The target is 2-dehydro-3-deoxyphosphogluconate aldolase / (4S)-4-hydroxy-2-oxoglutarate aldolase from Bacillaceae, and the chain used may be only one domain of it.

Target sequence: MNPIIEKIHDEQFIAVLRADTVEEAIEKGEELIQAGIRILEVTFTIPEAEKVIEYFTSKVDMIVGAGTVITTEQAQLAVRAGAQFVISPGYDHELGMFAKEHHIVYIPGVVTPTDIMQTMKDGFTILKLFPANAYSPSYMKHLKGPFPNIELIPTGGITNETAQQWLDAGALAVGMGSALAAIKGPIL

Starting binder, a minibinder: DENDPTPAGRRRRLLRPIGLKIQIFEMRIITAKGFGDKELLQKVKDQFEQFLKEQEEELKKIEQ

Modelled complex:
Amino acid sequence: MNPIIEKIHDEQFIAVLRADTVEEAIEKGEELIQAGIRILEVTFTIPEAEKVIEYFTSKVDMIVGAGTVITTEQAQLAVRAGAQFVISPGYDHELGMFAKEHHIVYIPGVVTPTDIMQTMKDGFTILKLFPANAYSPSYMKHLKGPFPNIELIPTGGITNETAQQWLDAGALAVGMGSALAAIKGPIL
Amino acid sequence: DENDPTPAGRRRRLLRPIGLKIQIFEMRIITAKGFGDKELLQKVKDQFEQFLKEQEEELKKIEQ
Repeated sequence: MNPIIEKIHDEQFIAVLRADTVEEAIEKGEELIQAGIRILEVTFTIPEAEKVIEYFTSKVDMIVGAGTVITTEQAQLAVRAGAQFVISPGYDHELGMFAKEHHIVYIPGVVTPTDIMQTMKDGFTILKLFPANAYSPSYMKHLKGPFPNIELIPTGGITNETAQQWLDAGALAVGMGSALAAIKGPIL
Repeated sequence: DENDPTPAGRRRRLLRPIGLKIQIFEMRIITAKGFGDKELLQKVKDQFEQFLKEQEEELKKIEQ
């Protein structure tokens, strides 16, 4: 298993960071670190997101990736800033081939069996289930029936009350926004 | 294990993220080579060297 994927699995949670400015994003990310979060997904909806990625890449015990990446230009920008994984809301073949060519950890988004079949053709089996709040942990479990070798990271609208249900149903990890800080609490 | 309060437990918790970051720097070097970007490659190598120096200093503080 890739060391980045292994660490994501060990930590169980990916904090999805959204903000209107770099300054706000840094503030929110620091609060998540203080709460014990070690996996951060910086979304490209943040203006100048690459500056946020570079800031958090310097942290010794933080794994930082980019989210909402839909073009190879964004993926390159993220990786140049030090992103250790790249996540898209769906699957794009050109982005997938770019990621393979350049040895980028790429986690595409899926929701249907057709989506999963397309990612598997290109060798991507670690996938984001997005948006998770439109579905259930049972839906995710049933998706694995015909695709026993996939791993899913449900993201979108997951709450403090539902996060453990997704993990218990076999999620690799769970993607969550600001509510995640309340679940983890300070380490130690 | 992860809550071991002994000096050995504290040292392991400090070293674990260092080991992962070294693997990450090695992967970033491979990626920079794949881009054919000599400036990025040198930047990543410099960051790696600085990271190792900083971790060596942190470990000296614990051993004192």

Every structure here is a computed model, and every verdict on binding is drawn from such models, not from a measurement.

The first round makes two replacements in the binder's first helix, I24L and R28Y. In the starting design, which serves as the first working design, I24 rests against the target's I4 and Q84, while R28 makes only marginal contact with T57 and G82. Under I24L and R28Y, predicted affinity for the target goes down. The model settles on no reliable placement for this variant, so its new contacts can't be read. Leucine is as greasy as isoleucine but differently branched, and tyrosine swaps a positive charge for an aromatic ring; either change could be responsible. The working design stays as it was.

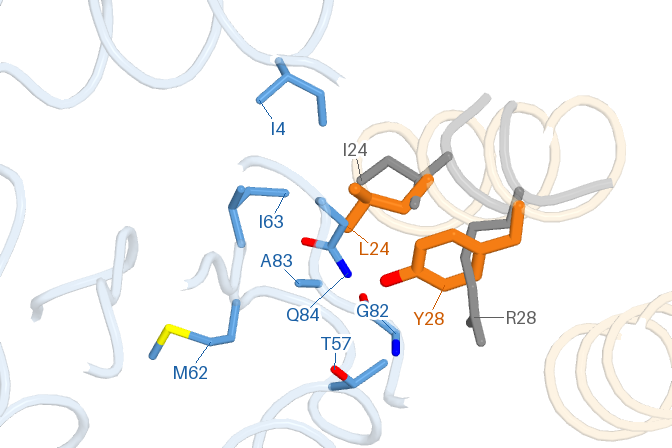
I24L and R28Y laid onto the earlier design's pose, with old side chains in gray, new ones in orange and target residues, including I4, T57, G82 and Q84, in blue. Here and below, any dashes link polar atoms that lie close in one sampled model; some don't hold up in repeat predictions, and the text doesn't count them.

The next round tries F35L, near the end of the first helix. F35 lies against the target's Q76, V79, F98 and H102. The F35L variant's affinity probably stays level with the running best. L35 keeps F98 and H102 but gives up Q76 and V79. Nearby, the binder's T31 gains a hydrogen bond to the backbone of the target's H103, and the backbone of G34 gains one to H102. These gains may offset the smaller side chain's narrower reach. F35 remains in the working design.

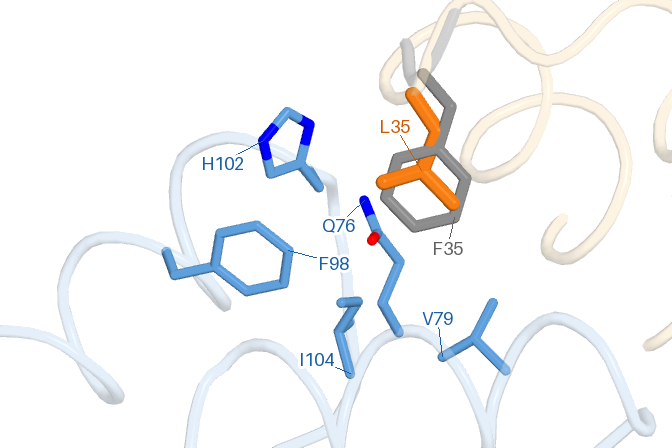
F35L beside the target's Q76, V79, F98 and H102.

T31S comes next, one helical turn before F35. The side chain of T31 hydrogen-bonds to the backbone of the target's H102. My guess, following the models, is that T31S weakens binding. No dependable pose emerges. Serine keeps the hydroxyl and loses only a methyl group, so that methyl may matter here, though the contacts don't show how. T31 stays.

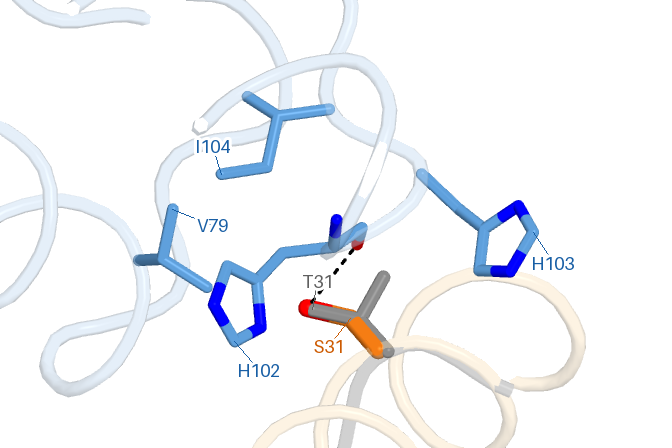
T31S beside the target's V79, H102, H103 and I104.

P17I changes the start of the interface on the first helix, where P17 sits against the target's V60 and D61. If the binder undergoes P17I, its complex with the target is predicted to form as readily. I17 touches the same two residues. Elsewhere, K21 loses its hydrogen bond to the backbone of T57, and F51, on the second helix, loses its contact with V60. One nonpolar side chain seems to do the other's job at position 17. The replacement isn't carried forward.

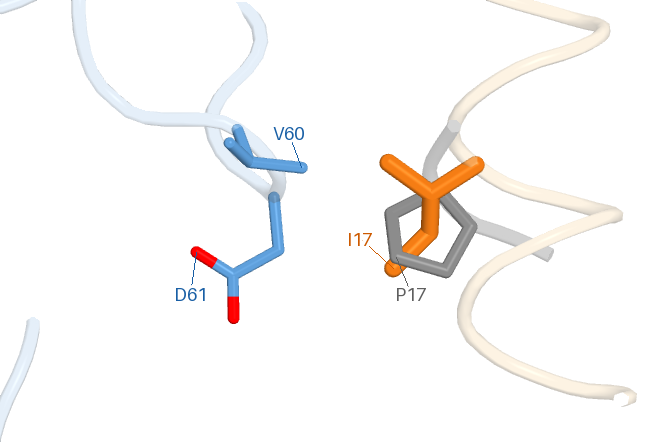
P17I beside the target's V60 and D61.

I30V trims a residue in the middle of the first helix. I30 lies against the target's H103. Adding I30V to the binder should make binding no different, by prediction. V30 still reaches H103, but only just. Valine is one carbon smaller, which probably explains the lighter contact, and the contact seems to carry little weight. I30 is retained.

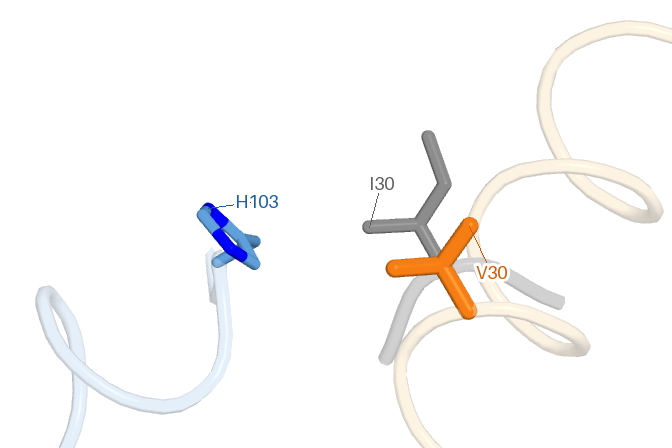
I30V beside the target's H103.

D37Q falls in the loop between the two helices, where D37 forms a salt bridge with the target's R80. Under D37Q, predicted affinity for the target goes down. The variant has no trustworthy pose from which to read contacts. Glutamine is polar but uncharged, so it can't form a salt bridge with arginine, and that is the likely cost. The working design keeps D37.

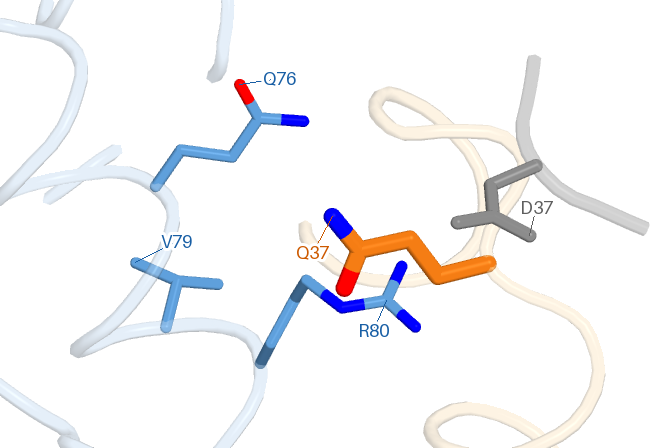
D37Q beside the target's Q76, V79 and R80.

I24V returns to position 24, where I24 touches the target's I4 and Q84. The I24V variant's affinity probably stays level with the running best. V24 keeps Q84 but no longer meets I4, and K21 loses its contact with V60. Valine keeps the nonpolar, branched character of isoleucine in a smaller form, which may be enough at this spot. I24 stays in place.

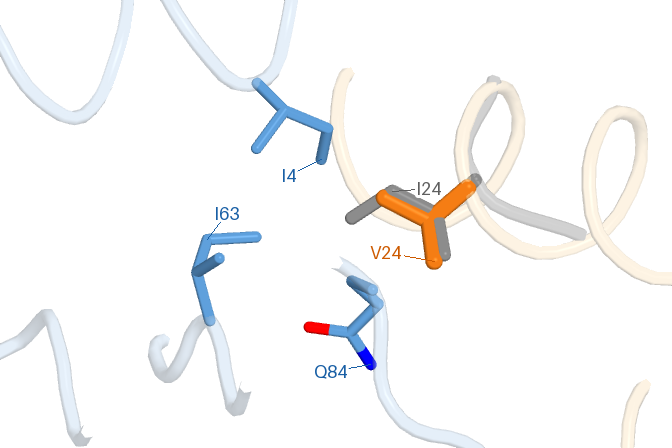
I24V beside the target's I4, I63 and Q84.

Q23D shortens a polar side chain on the first helix and gives it a negative charge. Q23 sits against the target's P3. My guess, again from the models, is that Q23D leaves binding unchanged. D23 finds no lasting partner on the target, and M27 loses its contact with I4. The likely reading is that neither contact contributes much. Q23 is kept.

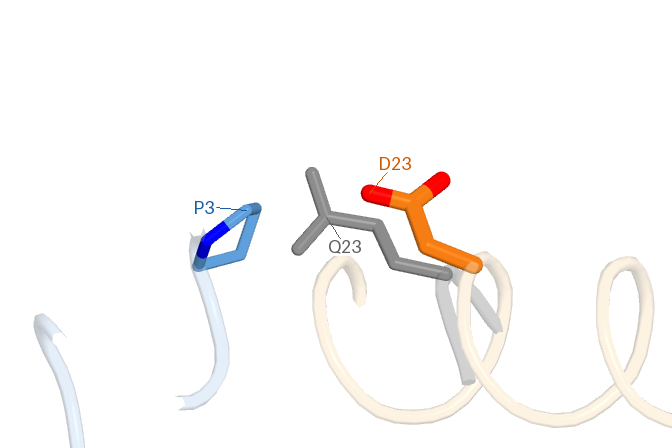
Q23D beside the target's P3.

I24G removes the side chain at position 24 altogether, and with it whatever touched the target's I4 and Q84. If the binder undergoes I24G, its complex with the target is predicted to form less readily. No pose can be relied on. Glycine offers no nonpolar surface and also tends to loosen a helix; either could account for the loss. The working design is unchanged.

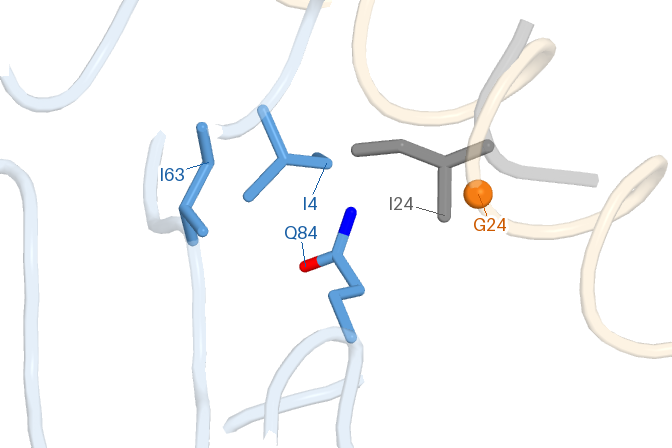
I24G beside the target's I4, I63 and Q84.

T31L puts a larger, purely nonpolar side chain where T31 hydrogen-bonds to the backbone of the target's H102. Adding T31L to the binder should make binding weaker, according to the models. Once more the pose is unreliable. Leucine has no hydroxyl, so the hydrogen bond can't be made, which probably contributes. T31 stays.

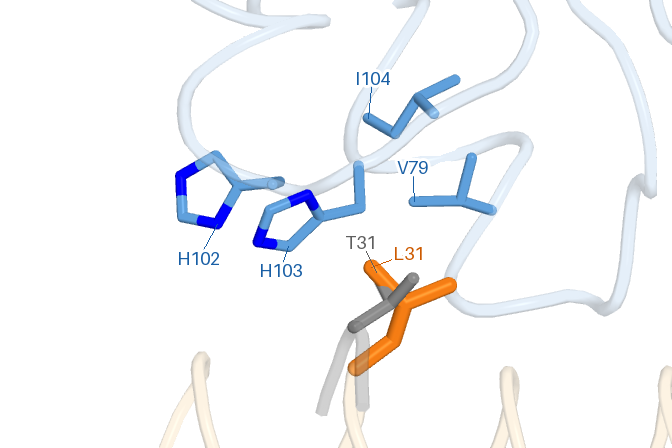
T31L beside the target's V79, H102, H103 and I104.

G34S adds a small hydroxyl-bearing side chain near the end of the first helix, where G34 only grazes the target's H102. Under G34S, predicted affinity for the target goes up, and by a large margin. The side chain of S34 hydrogen-bonds to the backbone of E101 and also forms a hydrogen bond with H102, while the binder's T31 now rests against H102. Glycine had no side chain to offer; the new hydroxyl likely supplies much of the gain. G34S enters the working design.

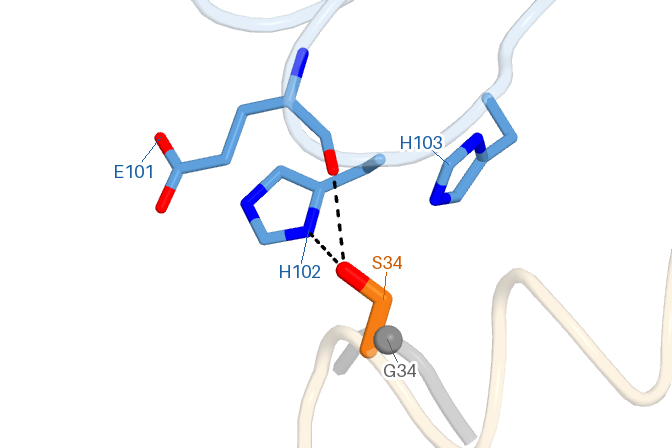
G34S beside the target's E101, H102 and H103.

I30V is tried again, now with S34 present. As before, I30 lies against the target's H103. The I30V variant's affinity probably stays level with the running best. V30 keeps the contact with H103. The lost carbon again appears to matter little, and I30 remains.

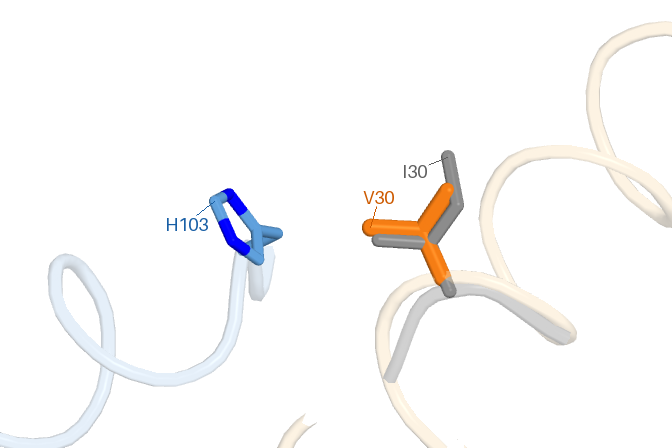
I30V, in the design carrying S34, beside the target's H103.

S34L swaps the new serine for a bulky nonpolar residue. S34 hydrogen-bonds to the backbone of the target's E101 and to H102. My guess, on the modelled evidence, is that S34L weakens binding. L34 lies against H102 and H103, but both hydrogen bonds are gone. Nonpolar contact seems a poor exchange for them. The working design keeps S34.

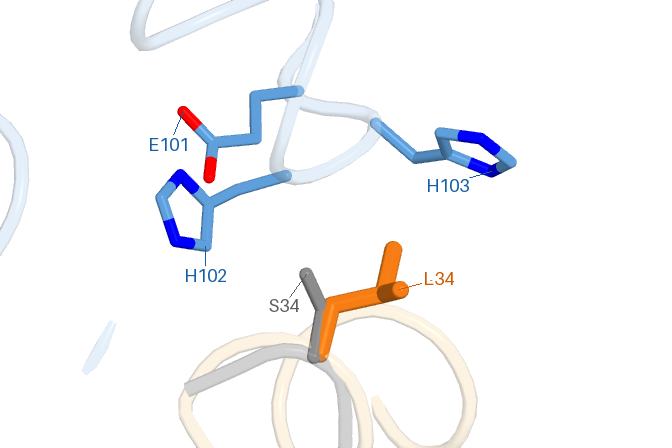
S34L beside the target's E101, H102 and H103.

F35L is also tested again with S34 in place. F35 now touches the target's Q76, F98 and H102. If the binder undergoes F35L, its complex with the target is predicted to form more readily. L35 holds on to F98 and H102, and K43, on the second helix, gains a hydrogen bond to the backbone of R80; T31 gives up its packing against H102. The new bond may help, but the contacts don't settle why a replacement that was neutral earlier is favorable here. F35L joins the working design.

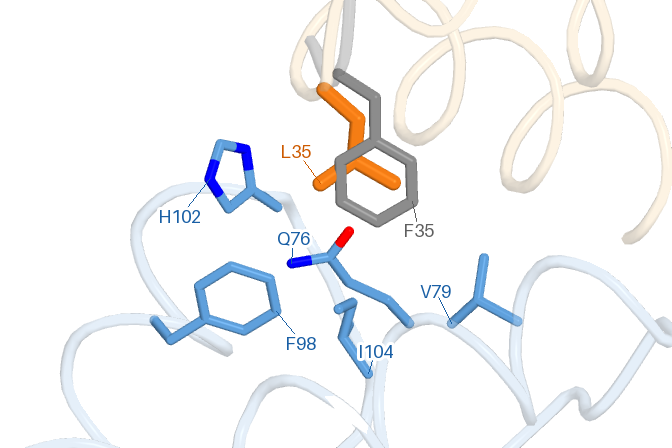
F35L, in the design carrying S34, beside the target's Q76, V79, F98 and H102.

The next round pairs L35Q with K43E. L35 lies against the target's F98 and H102; K43 forms a salt bridge with E54 and hydrogen-bonds to the backbone of R80. Adding L35Q and K43E to the binder should make binding much weaker, by prediction. The variant has no dependable pose. Glutamine puts a polar group where a nonpolar one sat, and glutamate would meet E54 with a like charge. Both look unfavorable, but the round can't apportion the loss. Neither is kept.

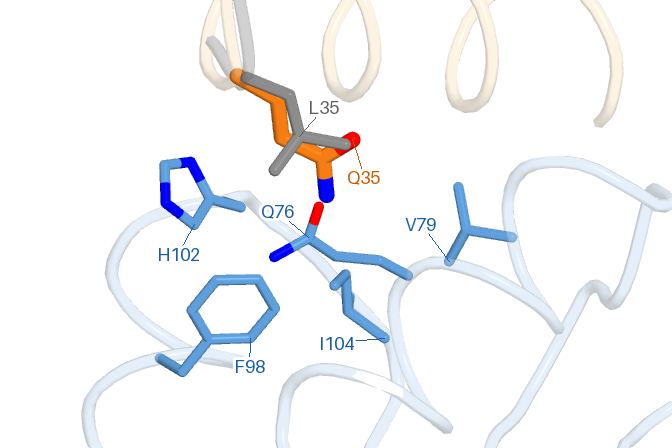
L35Q laid onto the earlier design's pose, beside the target's Q76, V79, F98 and H102.

I24V gets another test, now alongside S34 and L35. I24 still touches the target's I4 and Q84. Under I24V, predicted affinity for the target holds steady. V24 keeps Q84 and loses I4, as it did before. The smaller branched side chain again appears sufficient, and I24 stays.

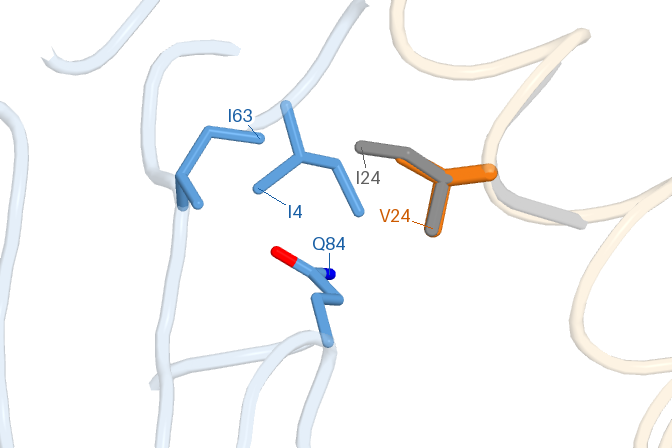
I24V, in the design carrying S34 and L35, beside the target's I4, I63 and Q84.

K21T and M27G are made together on the first helix. K21 hydrogen-bonds to the backbone of the target's T57, K59 and M62 and lies against V60; M27 touches I4. The affinity of the variant with K21T and M27G probably stays level with the running best. The binder shifts on the target. T21 hydrogen-bonds to K7, G27 has no steady contact, and the binder's R16 forms salt bridges with E6 and D10. L20 reaches E6, while I24 loses Q84 and K43 loses the backbone of R80. The new charge pairs may compensate for what is lost. Neither replacement is adopted.

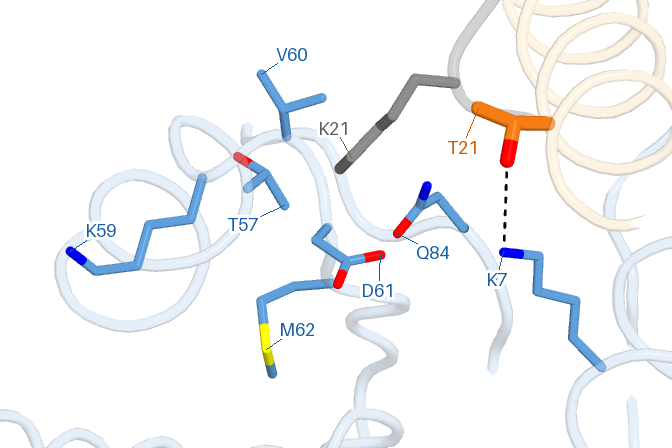
K21T beside the target's K7, T57, K59, V60 and M62.

P17I and Q23E go in together. P17 touches the target's D61, and Q23 touches P3. My guess, from the models, is that P17I and Q23E strengthen binding. I17 meets both V60 and D61, E23 still rests against P3, and E39, on the second helix, gains a salt bridge with R80. Isoleucine's larger nonpolar surface and the added charge pair may both help, but the pair was not separated. Both replacements enter the working design.

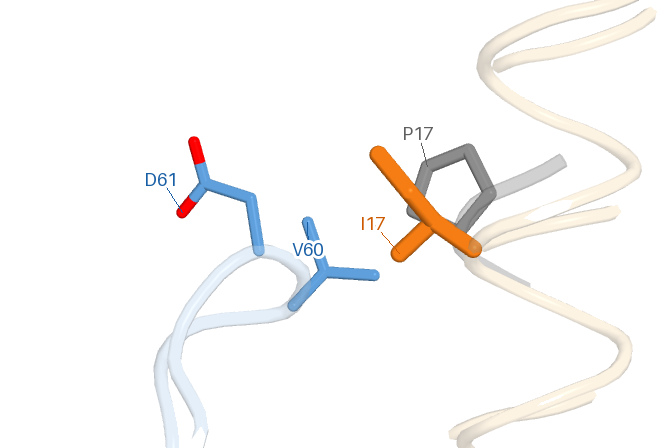
P17I beside the target's V60 and D61.

That design is the overall best, predicted to bind far better than the start. It carries P17I, Q23E, G34S and F35L.

Final binder: DENDPTPAGRRRRLLRIIGLKIEIFEMRIITAKSLGDKELLQKVKDQFEQFLKEQEEELKKIEQ

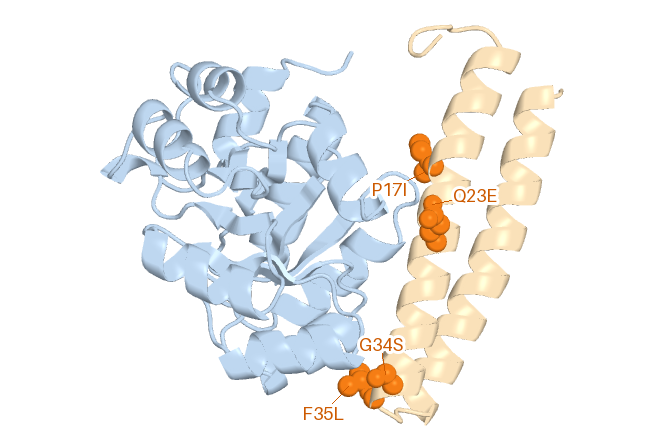
The whole final complex, with the target in pale blue, the binder in pale orange and the side chains that differ from the start as orange spheres.

What the predictions favor is a first helix whose side chains are matched position by position to this target. Position 34 gives the clearest lesson: a small side chain with a hydroxyl, able to hydrogen-bond at E101 and H102, is preferred to bare glycine or bulky leucine. Position 31 favors threonine itself, since both serine and leucine are predicted to be worse. Position 24 needs a nonpolar side chain; isoleucine and valine serve equally, glycine does not, and leucine's poor showing came alongside R28Y. Position 30 accepts isoleucine or valine against H103.

At position 35, a nonpolar residue suits F98 and H102, with leucine favored over phenylalanine once S34 is present. Glutamine there is best avoided, though it was tried only with K43E. Position 37 wants a negative charge to pair with R80, and position 43 probably wants a positive one to pair with E54. Position 17 takes proline or isoleucine, and position 23 tolerates several polar residues; the gain from I17 with E23 belongs to the pair. Positions 21 and 27 can change together, but only with a shifted pose, so neither is shown to be dispensable alone.